The target is a DUF1659 domain-containing protein from Lactobacillaceae.

Target sequence: MAVQTVFNSSKLRIDYMKEGSEKLKSLTLTNLDKNATNEQIGQIVDSVKPLINGTIAAFYLTKVERGIDDAD

Starting antibody Fv, with heavy (HC) and light (LC) chains each numbered sequentially: VH: EVQLVQSGAEVKKPGESLKISCKGSGYTFTKDPIGWVRQMPGKGLEWMGMIIPLIGYSYYSEKFKVQVTISADKSISTAYLQWSSLKASDTAMYYCARQNTPLGYALDYWGQGTLVTVSS VL: DIVMTQTPLSLSVTPGQPASISCRSSQSLVSVDGKNLLHWYLQKPGQSPQLLIYEASKRFSGVPDRFSGSGSGTDFTLKISRVEAEDVGVYYCMQSVDLPLTFGQGTKVEIK

This is the structural model for those sequences.
């Protein structure tokens, strides 16, 4: 089997604590471009800061690829 | 140089659908959210929600959450506001505005507005 | 939701005289970055709103220096040092620290 992978999906999860709370919450944003740059990721995080209204504890980029048989 | 140009005025009947547009130019459309603001006749400004055009993420004020759909087509630098079934109470001026993240999310450039009139 | 309260709701001013508009929020508008996320807009008769002041005190491009903003936390003021005929319209404050974005009720400024 000649294994190759193709892009399937990419998502950004932001873990945060809302102002005045110690409870950890998560915001997950899907539909990231496979070629999303760190600058673009920063722009997305900046765009949702009013939704977060708090301290970002961490954020995670998850990229999923689907395996295919490249013998086709 | 930054411009947001909205689609023209609409006269509709209750129950009809409508999709109005907001086309951005003079800047990188995907860098900032587009917000939608309603102004009912003789009333103040109400923020309805926004879209992040880069990823198609929409956020709605609770009041408008099931009333409208906010979308965008980043390939043509255009945001949309749409209703599946208009009500007479939807009669208002609707503005789009750029939520400029470097300026603390201030609405720095506004479209000219789209007047929507819904009457029998 | 953060409630924004403007006072006065209406203001009649002699040309050349100062004007002052207050905006008070139900919660602090200080972001985690220490910025006051409070903005001022003017809607002239028959026009779209236009940005005047962002982040409480910063003048937007092209805005005359007779407009100034001040305040922090929950209490903010817009001042017009010398009101001109072109300054008539409705002034709105808006917060952007938390979604949904919310406006004050507006302050109508007229020439006496």
């Amino acid at each position: 089997m000649a294994v190759q992978t193709v892009f399937n999906s990419s998502k950004l999860r932001i873990d945060y604590m809302k102002e005045g709370s110690e409870k950890l919450k998560s915001l997950t944003l899907t539909n990231l471009d496979k070629n999303a740059t760190n600058e673009q990721i920063g722009q997305i995080v900046d765009s949702v800061k009013p939704l977060i209204n708090g301290t970002i504890a961490a954020f995670y980029l998850t990229k999923v690829e689907r395996g295919i048989d490249d013998a086709d | 140089e930054v411009q947001l140009v909205q689609s023209g005025a609409e006269v509709k009947k209750p129950g009809e659908s409508l999709k109005i547009s907001c086309k951005g130019s003079g800047y990188t459309f995907t860098k900032d959210p587009i917000g939608w603001v309603r102004q009912m006749p003789g009333k103040g400004l109400e923020w309805m929600g926004m879209i992040i055009p880069l990823i198609g993420y929409s956020y709605y004020s609770e009041k408008f959450k099931v009333q409208v759909t906010i979308s965008a087509d980043k390939s043509i630098s255009t945001a949309y506001l749409q209703w599946s079934s208009l009500k007479a109470s939807d009669t208002a001026m609707y503005y789009c505005a750029r939520q400029n993240t470097p300026l603390g999310y201030a609405l720095d450039y506004w479209g000219q507005g789209t007047l929507v009139t819904v009457s029998s | 939701d953060i409630v924004m309260t403007q006072t006065p709701l209406s203001l009649s001013v002699t040309p050349g005289q100062p004007a002052s508009i207050s905006c008070r929020s139900s919660q602090s508008l200080v972001s985690v970055d220490g910025k006051n996320l409070l903005h001022w807009y003017l809607q002239k008769p028959g026009q779209s709103p236009q940005l005047l002041i962002y982040e409480a005190s910063k003048r937007f491009s092209g805005v005359p220096d007779r407009f100034s903003g001040s305040g922090s936390g929950t209490d903010f003021t817009l001042k017009i040092s010398r009101v001109e005929a072109e300054d008539v319209g409705v002034y709105y404050c808006m917060q952007s620290v938390d979604l949904p974005l919310t406006f004050g009720q507006g302050t109508k400024v007229e020439i006496k």

All structures and changes in binding described here were computed rather than measured.

## Mutant 1

HC lysine 31 to arginine was paired with HC threonine 101 to asparagine. Lys31 had grazed target Glu39, Gln43 and Ser47, and Thr101 target Asp46 and Ser47. The predicted verdict was a loss. No reliable pose emerged to explain it.

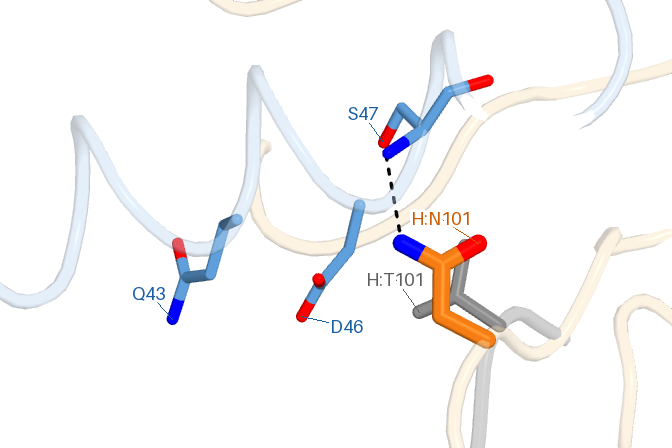
HC threonine 101 to asparagine near target Gln43, Asp46 and Ser47, with the old side chain gray, the new one orange and target residues blue. Throughout, dashed lines are the polar contacts of just the one model drawn; the text follows the consensus of the predictions, so the two can differ.

## Mutant 2

HC tyrosine 57 to valine accompanied LC leucine 99 to lysine. Tyr57 had rested on target Leu29, while Leu99 had contacted target Pro50 and Leu51, hydrogen-bonding to Pro50 backbone to backbone. The mutant was expected to lose much of its affinity. Its placement was uncertain, but shrinking one side chain and charging another probably suited this nonpolar surface poorly.

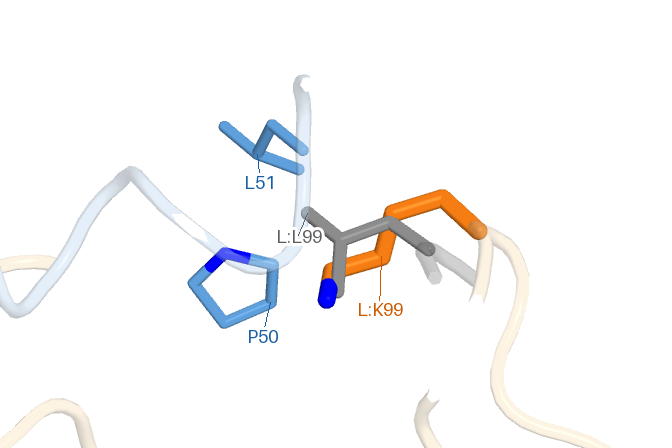
LC leucine 99 to lysine beside target Pro50 and Leu51.

## Mutant 3

HC tyrosine 105 to valine came with LC serine 96 to lysine. Tyr105 had lain against target Asp46 and Pro50, hydrogen-bonding to the Asp46 backbone, and Ser96 had brushed Pro50. The pair appeared very detrimental to modelled binding. No dependable pose resulted, though valine's side chain could not have supplied that hydrogen bond, and lysine may have crowded Pro50.

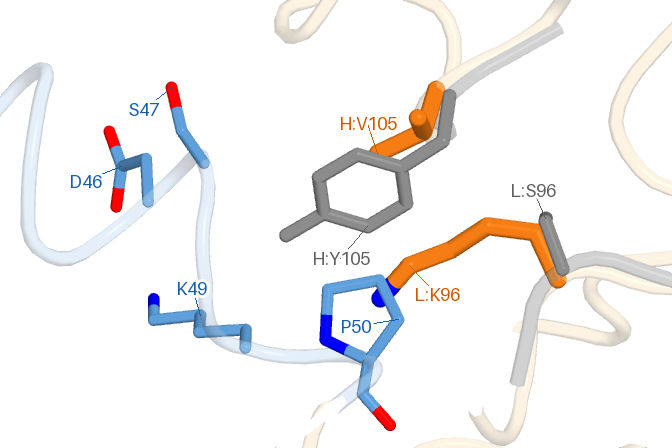
HC tyrosine 105 to valine and LC serine 96 to lysine, overlaid on the earlier pose near target Asp46 and Pro50.

## Mutant 4

HC tyrosine 59 to leucine altered a contact with target Leu51, and LC serine 96 to leucine a glancing one with target Pro50. Together they made predicted binding far worse. The geometry was unresolved, leaving bulk at LC 96 only a possible cause.

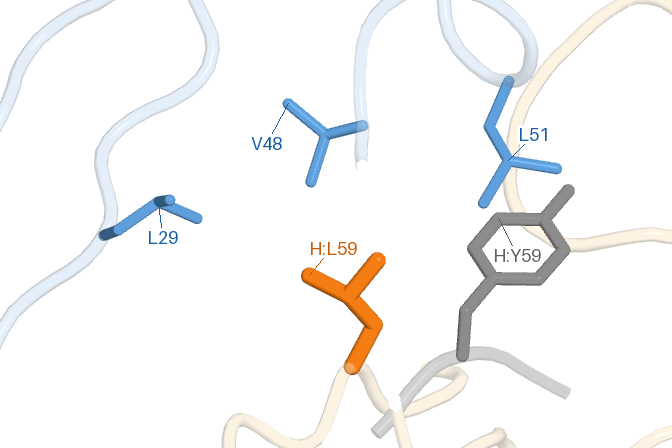
HC tyrosine 59 to leucine near target Leu29, Val48 and Leu51.

## Mutant 5

HC tyrosine 57 to phenylalanine removed the hydroxyl from the ring lying on target Leu29. Computed affinity fell sharply. No trustworthy pose was obtained, and the earlier contacts did not explain why the hydroxyl would matter.

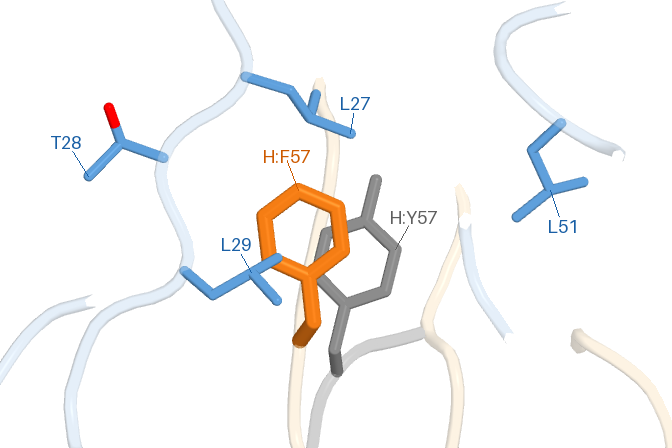
HC tyrosine 57 to phenylalanine near target Leu27, Leu29 and Leu51.

## Mutant 6

HC isoleucine 55 to histidine replaced a side chain nestled against target Leu29, Leu32 and Ile44. Prediction placed it far below the working design. It could not be positioned reliably, but a polar ring was probably a poor match for these aliphatic residues.

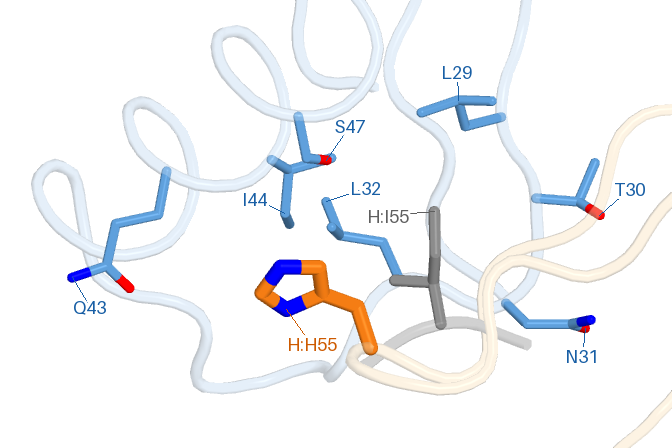
HC isoleucine 55 to histidine near target Leu29, Leu32 and Ile44.

## Mutant 7

HC proline 102 to lysine joined LC serine 96 to glycine. Pro102 had made no lasting target contact, and Ser96 had skimmed target Pro50. The computed verdict was a gain, and this became the working design.

Neither position changed its contacts, but HC Tyr57 now also reached target Leu51. Both substitutions could have loosened their loops and let the interface settle, though neither was tested alone.

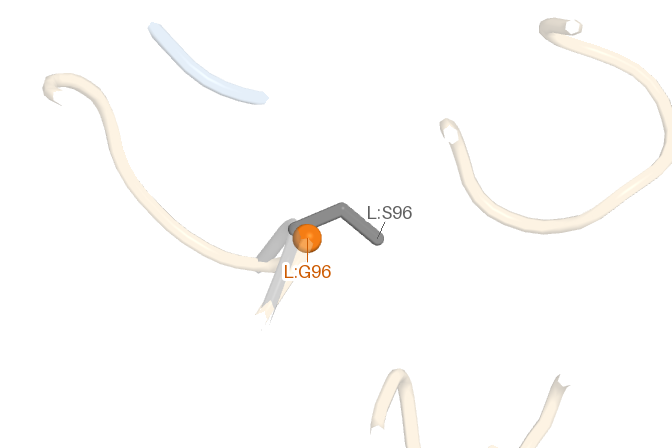
LC serine 96 to glycine, with no target residue close enough to draw.

## Mutant 8

HC leucine 54 to isoleucine was combined with LC valine 97 to threonine. Leu54 had pressed on target Gln40 and Ile44, while Val97 had grazed target Pro50 and Asn53. The mutant was predicted to lose affinity and was set aside. The same contacts persisted, so they offered no explanation.

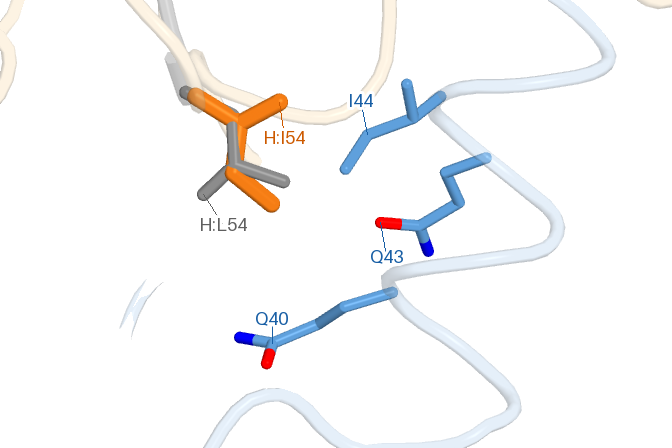
HC leucine 54 to isoleucine beside target Gln40, Gln43 and Ile44.

## Mutant 9

HC leucine 54 to valine and HC isoleucine 55 to leucine changed neighbours that together covered target Leu29, Leu32, Gln40 and Ile44. They appeared highly damaging to predicted binding. No convincing pose remained. Since both replacements were hydrophobic, this patch probably depended on side-chain length and branching too.

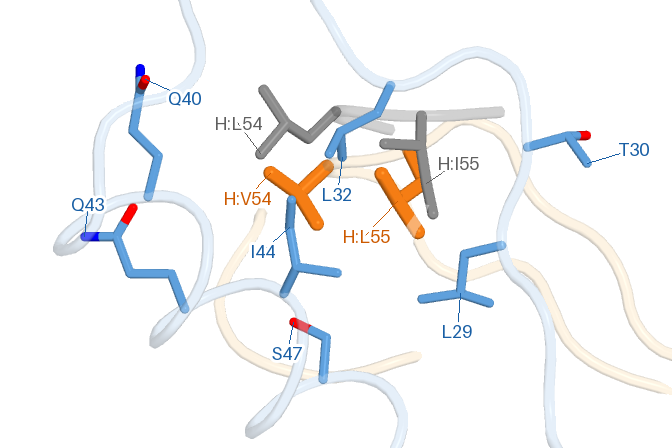
HC leucine 54 to valine and isoleucine 55 to leucine near target Leu29, Leu32, Gln40 and Ile44.

## Mutant 10

HC lysine 31 to methionine accompanied the reversion of LC glycine 96 to serine. Lys31 had been leaning on target Gln43, and Gly96 had scarcely met target Pro50. Modelled binding was about the same, so the working design stayed.

Met31 only brushed target Gln43 and Ser47, and Ser96 kept the faint Pro50 contact. Unless the effects cancelled, neither the lysine's charge nor the glycine's flexibility was essential.

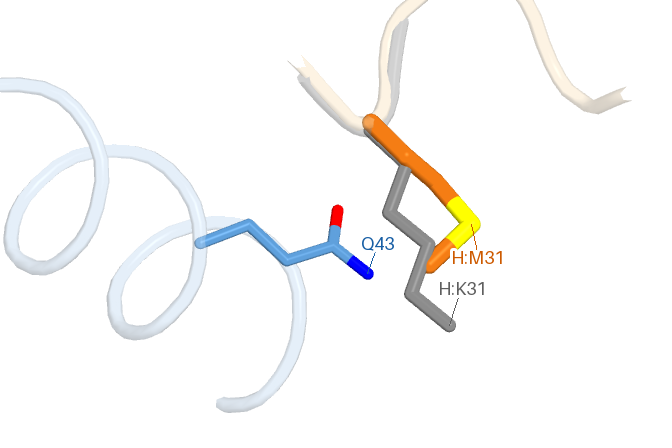
HC lysine 31 to methionine beside target Gln43.

## Mutant 11

HC tyrosine 57 to phenylalanine was paired with LC leucine 99 to alanine. Tyr57 had contacted target Leu29 and Leu51, and Leu99 target Pro50 and Leu51. The mutant gained predicted affinity, and both substitutions were carried forward.

Those contacts survived, as did the backbone hydrogen bond from LC 99 to Pro50, and HC Met50 newly reached target Leu51. The smaller alanine may have made room for it. Phenylalanine alone had fared badly in the starting design, so its effect seemed to depend on the surrounding residues.

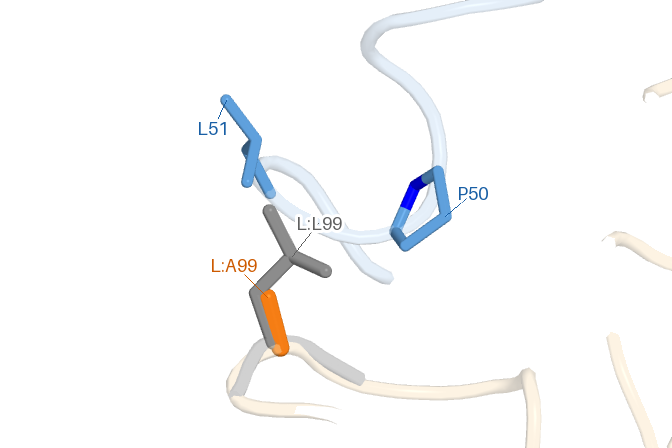
LC leucine 99 to alanine beside target Pro50 and Leu51.

## Mutant 12

HC lysine 31 to aspartate came with LC alanine 99 to leucine. Lys31 had rested on target Gln43, and Ala99 on target Pro50 and Leu51. The calculation placed the pair below the working design.

Asp31 hydrogen-bonded to Gln43 and Leu99 kept alanine's contacts, but HC Met50 lost target Leu51. This supported the idea that leucine obstructed Met50, although the charge reversal at HC 31 may also have contributed.

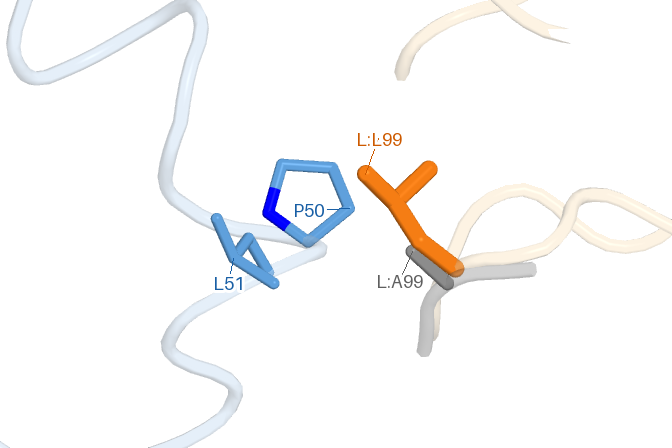
LC alanine 99 to leucine beside target Pro50 and Leu51.

## Mutant 13

LC glycine 96 to lysine put a long, charged side chain where glycine had just grazed target Pro50. The predicted verdict was a large loss. Lys96 now pressed on Pro50, but LC Ala99 lost its packing there, and HC Thr101 lost its packing against target Ser47. The lysine probably wedged its neighbours away from the helix.

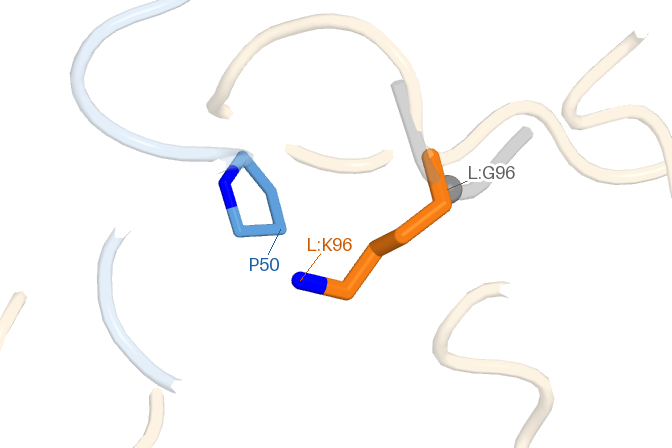
LC glycine 96 to lysine beside target Pro50.

## Mutant 14

HC tyrosine 105 to glutamine replaced the residue that lay against target Asp46 and Pro50 and hydrogen-bonded to the Asp46 backbone. The mutant was expected to gain affinity and became the working design.

Gln105 kept the hydrogen bond and the Pro50 contact, although it no longer packed against Asp46, and HC Met50 lost target Leu51. A slimmer, flexible donor may have reached the backbone with less strain, and the Met50 contact was apparently dispensable.

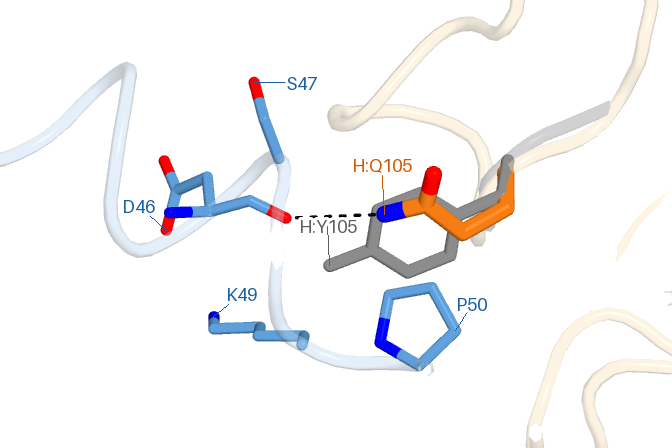
HC tyrosine 105 to glutamine near target Asp46, Lys49 and Pro50.

## Mutant 15

HC tyrosine 59 to phenylalanine took the hydroxyl off a ring touching target Leu51. It appeared inconsequential for predicted binding and was not kept. Phe59 made the same contact, suggesting that the hydroxyl added little.

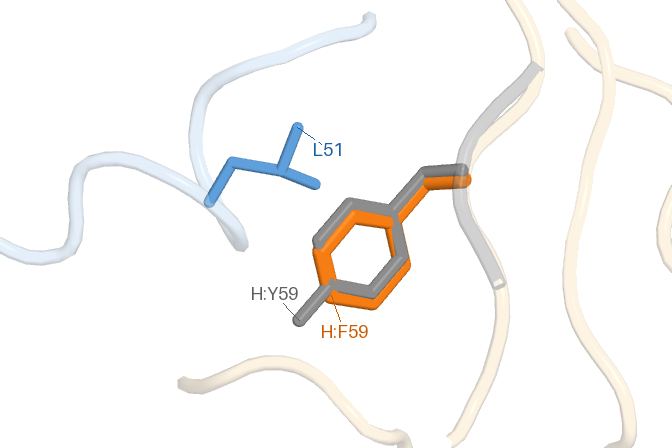
HC tyrosine 59 to phenylalanine beside target Leu51.

## Mutant 16

HC phenylalanine 57 to tryptophan joined HC tyrosine 59 to leucine. Both old residues had touched target Leu51, and Phe57 also target Leu29. The pair left computed binding about level, and the working design was retained.

Both positions kept their contacts, and Trp57 also reached target Val48. The larger ring may have offset the smaller leucine, or both sites may simply have tolerated varied hydrophobic residues in this background.

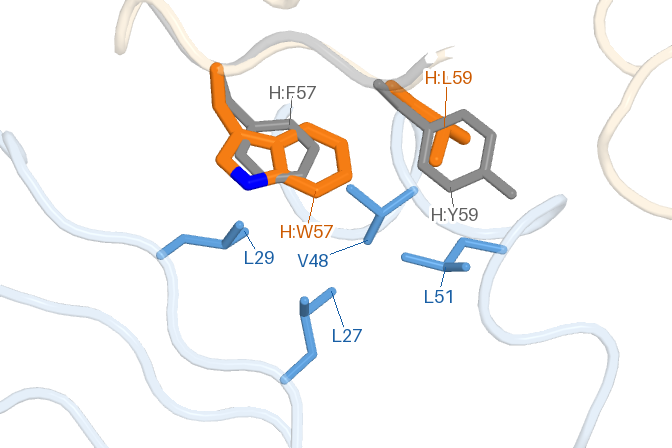
HC phenylalanine 57 to tryptophan and tyrosine 59 to leucine near target Leu29, Val48 and Leu51.

## The resulting design

Mutant 14 was the best overall, with far better predicted binding than the start and a confidently modelled interface. It carried HC Phe57, Lys102 and Gln105, with LC Gly96 and Ala99.

Final sequence: VH: EVQLVQSGAEVKKPGESLKISCKGSGYTFTKDPIGWVRQMPGKGLEWMGMIIPLIGFSYYSEKFKVQVTISADKSISTAYLQWSSLKASDTAMYYCARQNTKLGQALDYWGQGTLVTVSS VL: DIVMTQTPLSLSVTPGQPASISCRSSQSLVSVDGKNLLHWYLQKPGQSPQLLIYEASKRFSGVPDRFSGSGSGTDFTLKISRVEAEDVGVYYCMQGVDAPLTFGQGTKVEIK

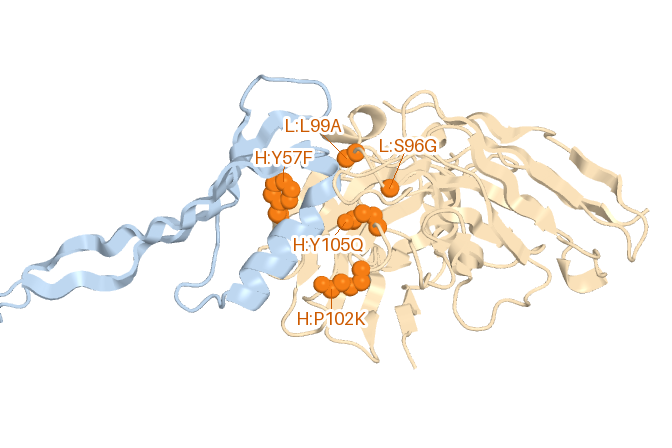
The final complex, with the target pale blue, the binder pale orange and side chains that differ from the start as orange spheres.

The predictions favored hydrophobic cover for target Leu29, Leu32, Ile44 and Leu51: leucine at HC 54, isoleucine at HC 55, an aromatic ring at HC 57 and a sizeable hydrophobic residue at HC 59. Along the target helix, they favored glutamine at HC 105, hydrogen-bonded to the Asp46 backbone, and small residues beside Pro50 at LC 96 and 99, the latter bonding through its own backbone.

Complementary charges completed the final model, with salt bridges from LC Asp98 to target Lys18, LC Asp33 to target Lys49, and HC Lys102 to target Asp46, although Lys102 had shown no stable contact when introduced. The predictions argued against bulk at LC 96, a polar ring at HC 55, and reshaping the HC 54 and 55 pair even with similar hydrophobic residues.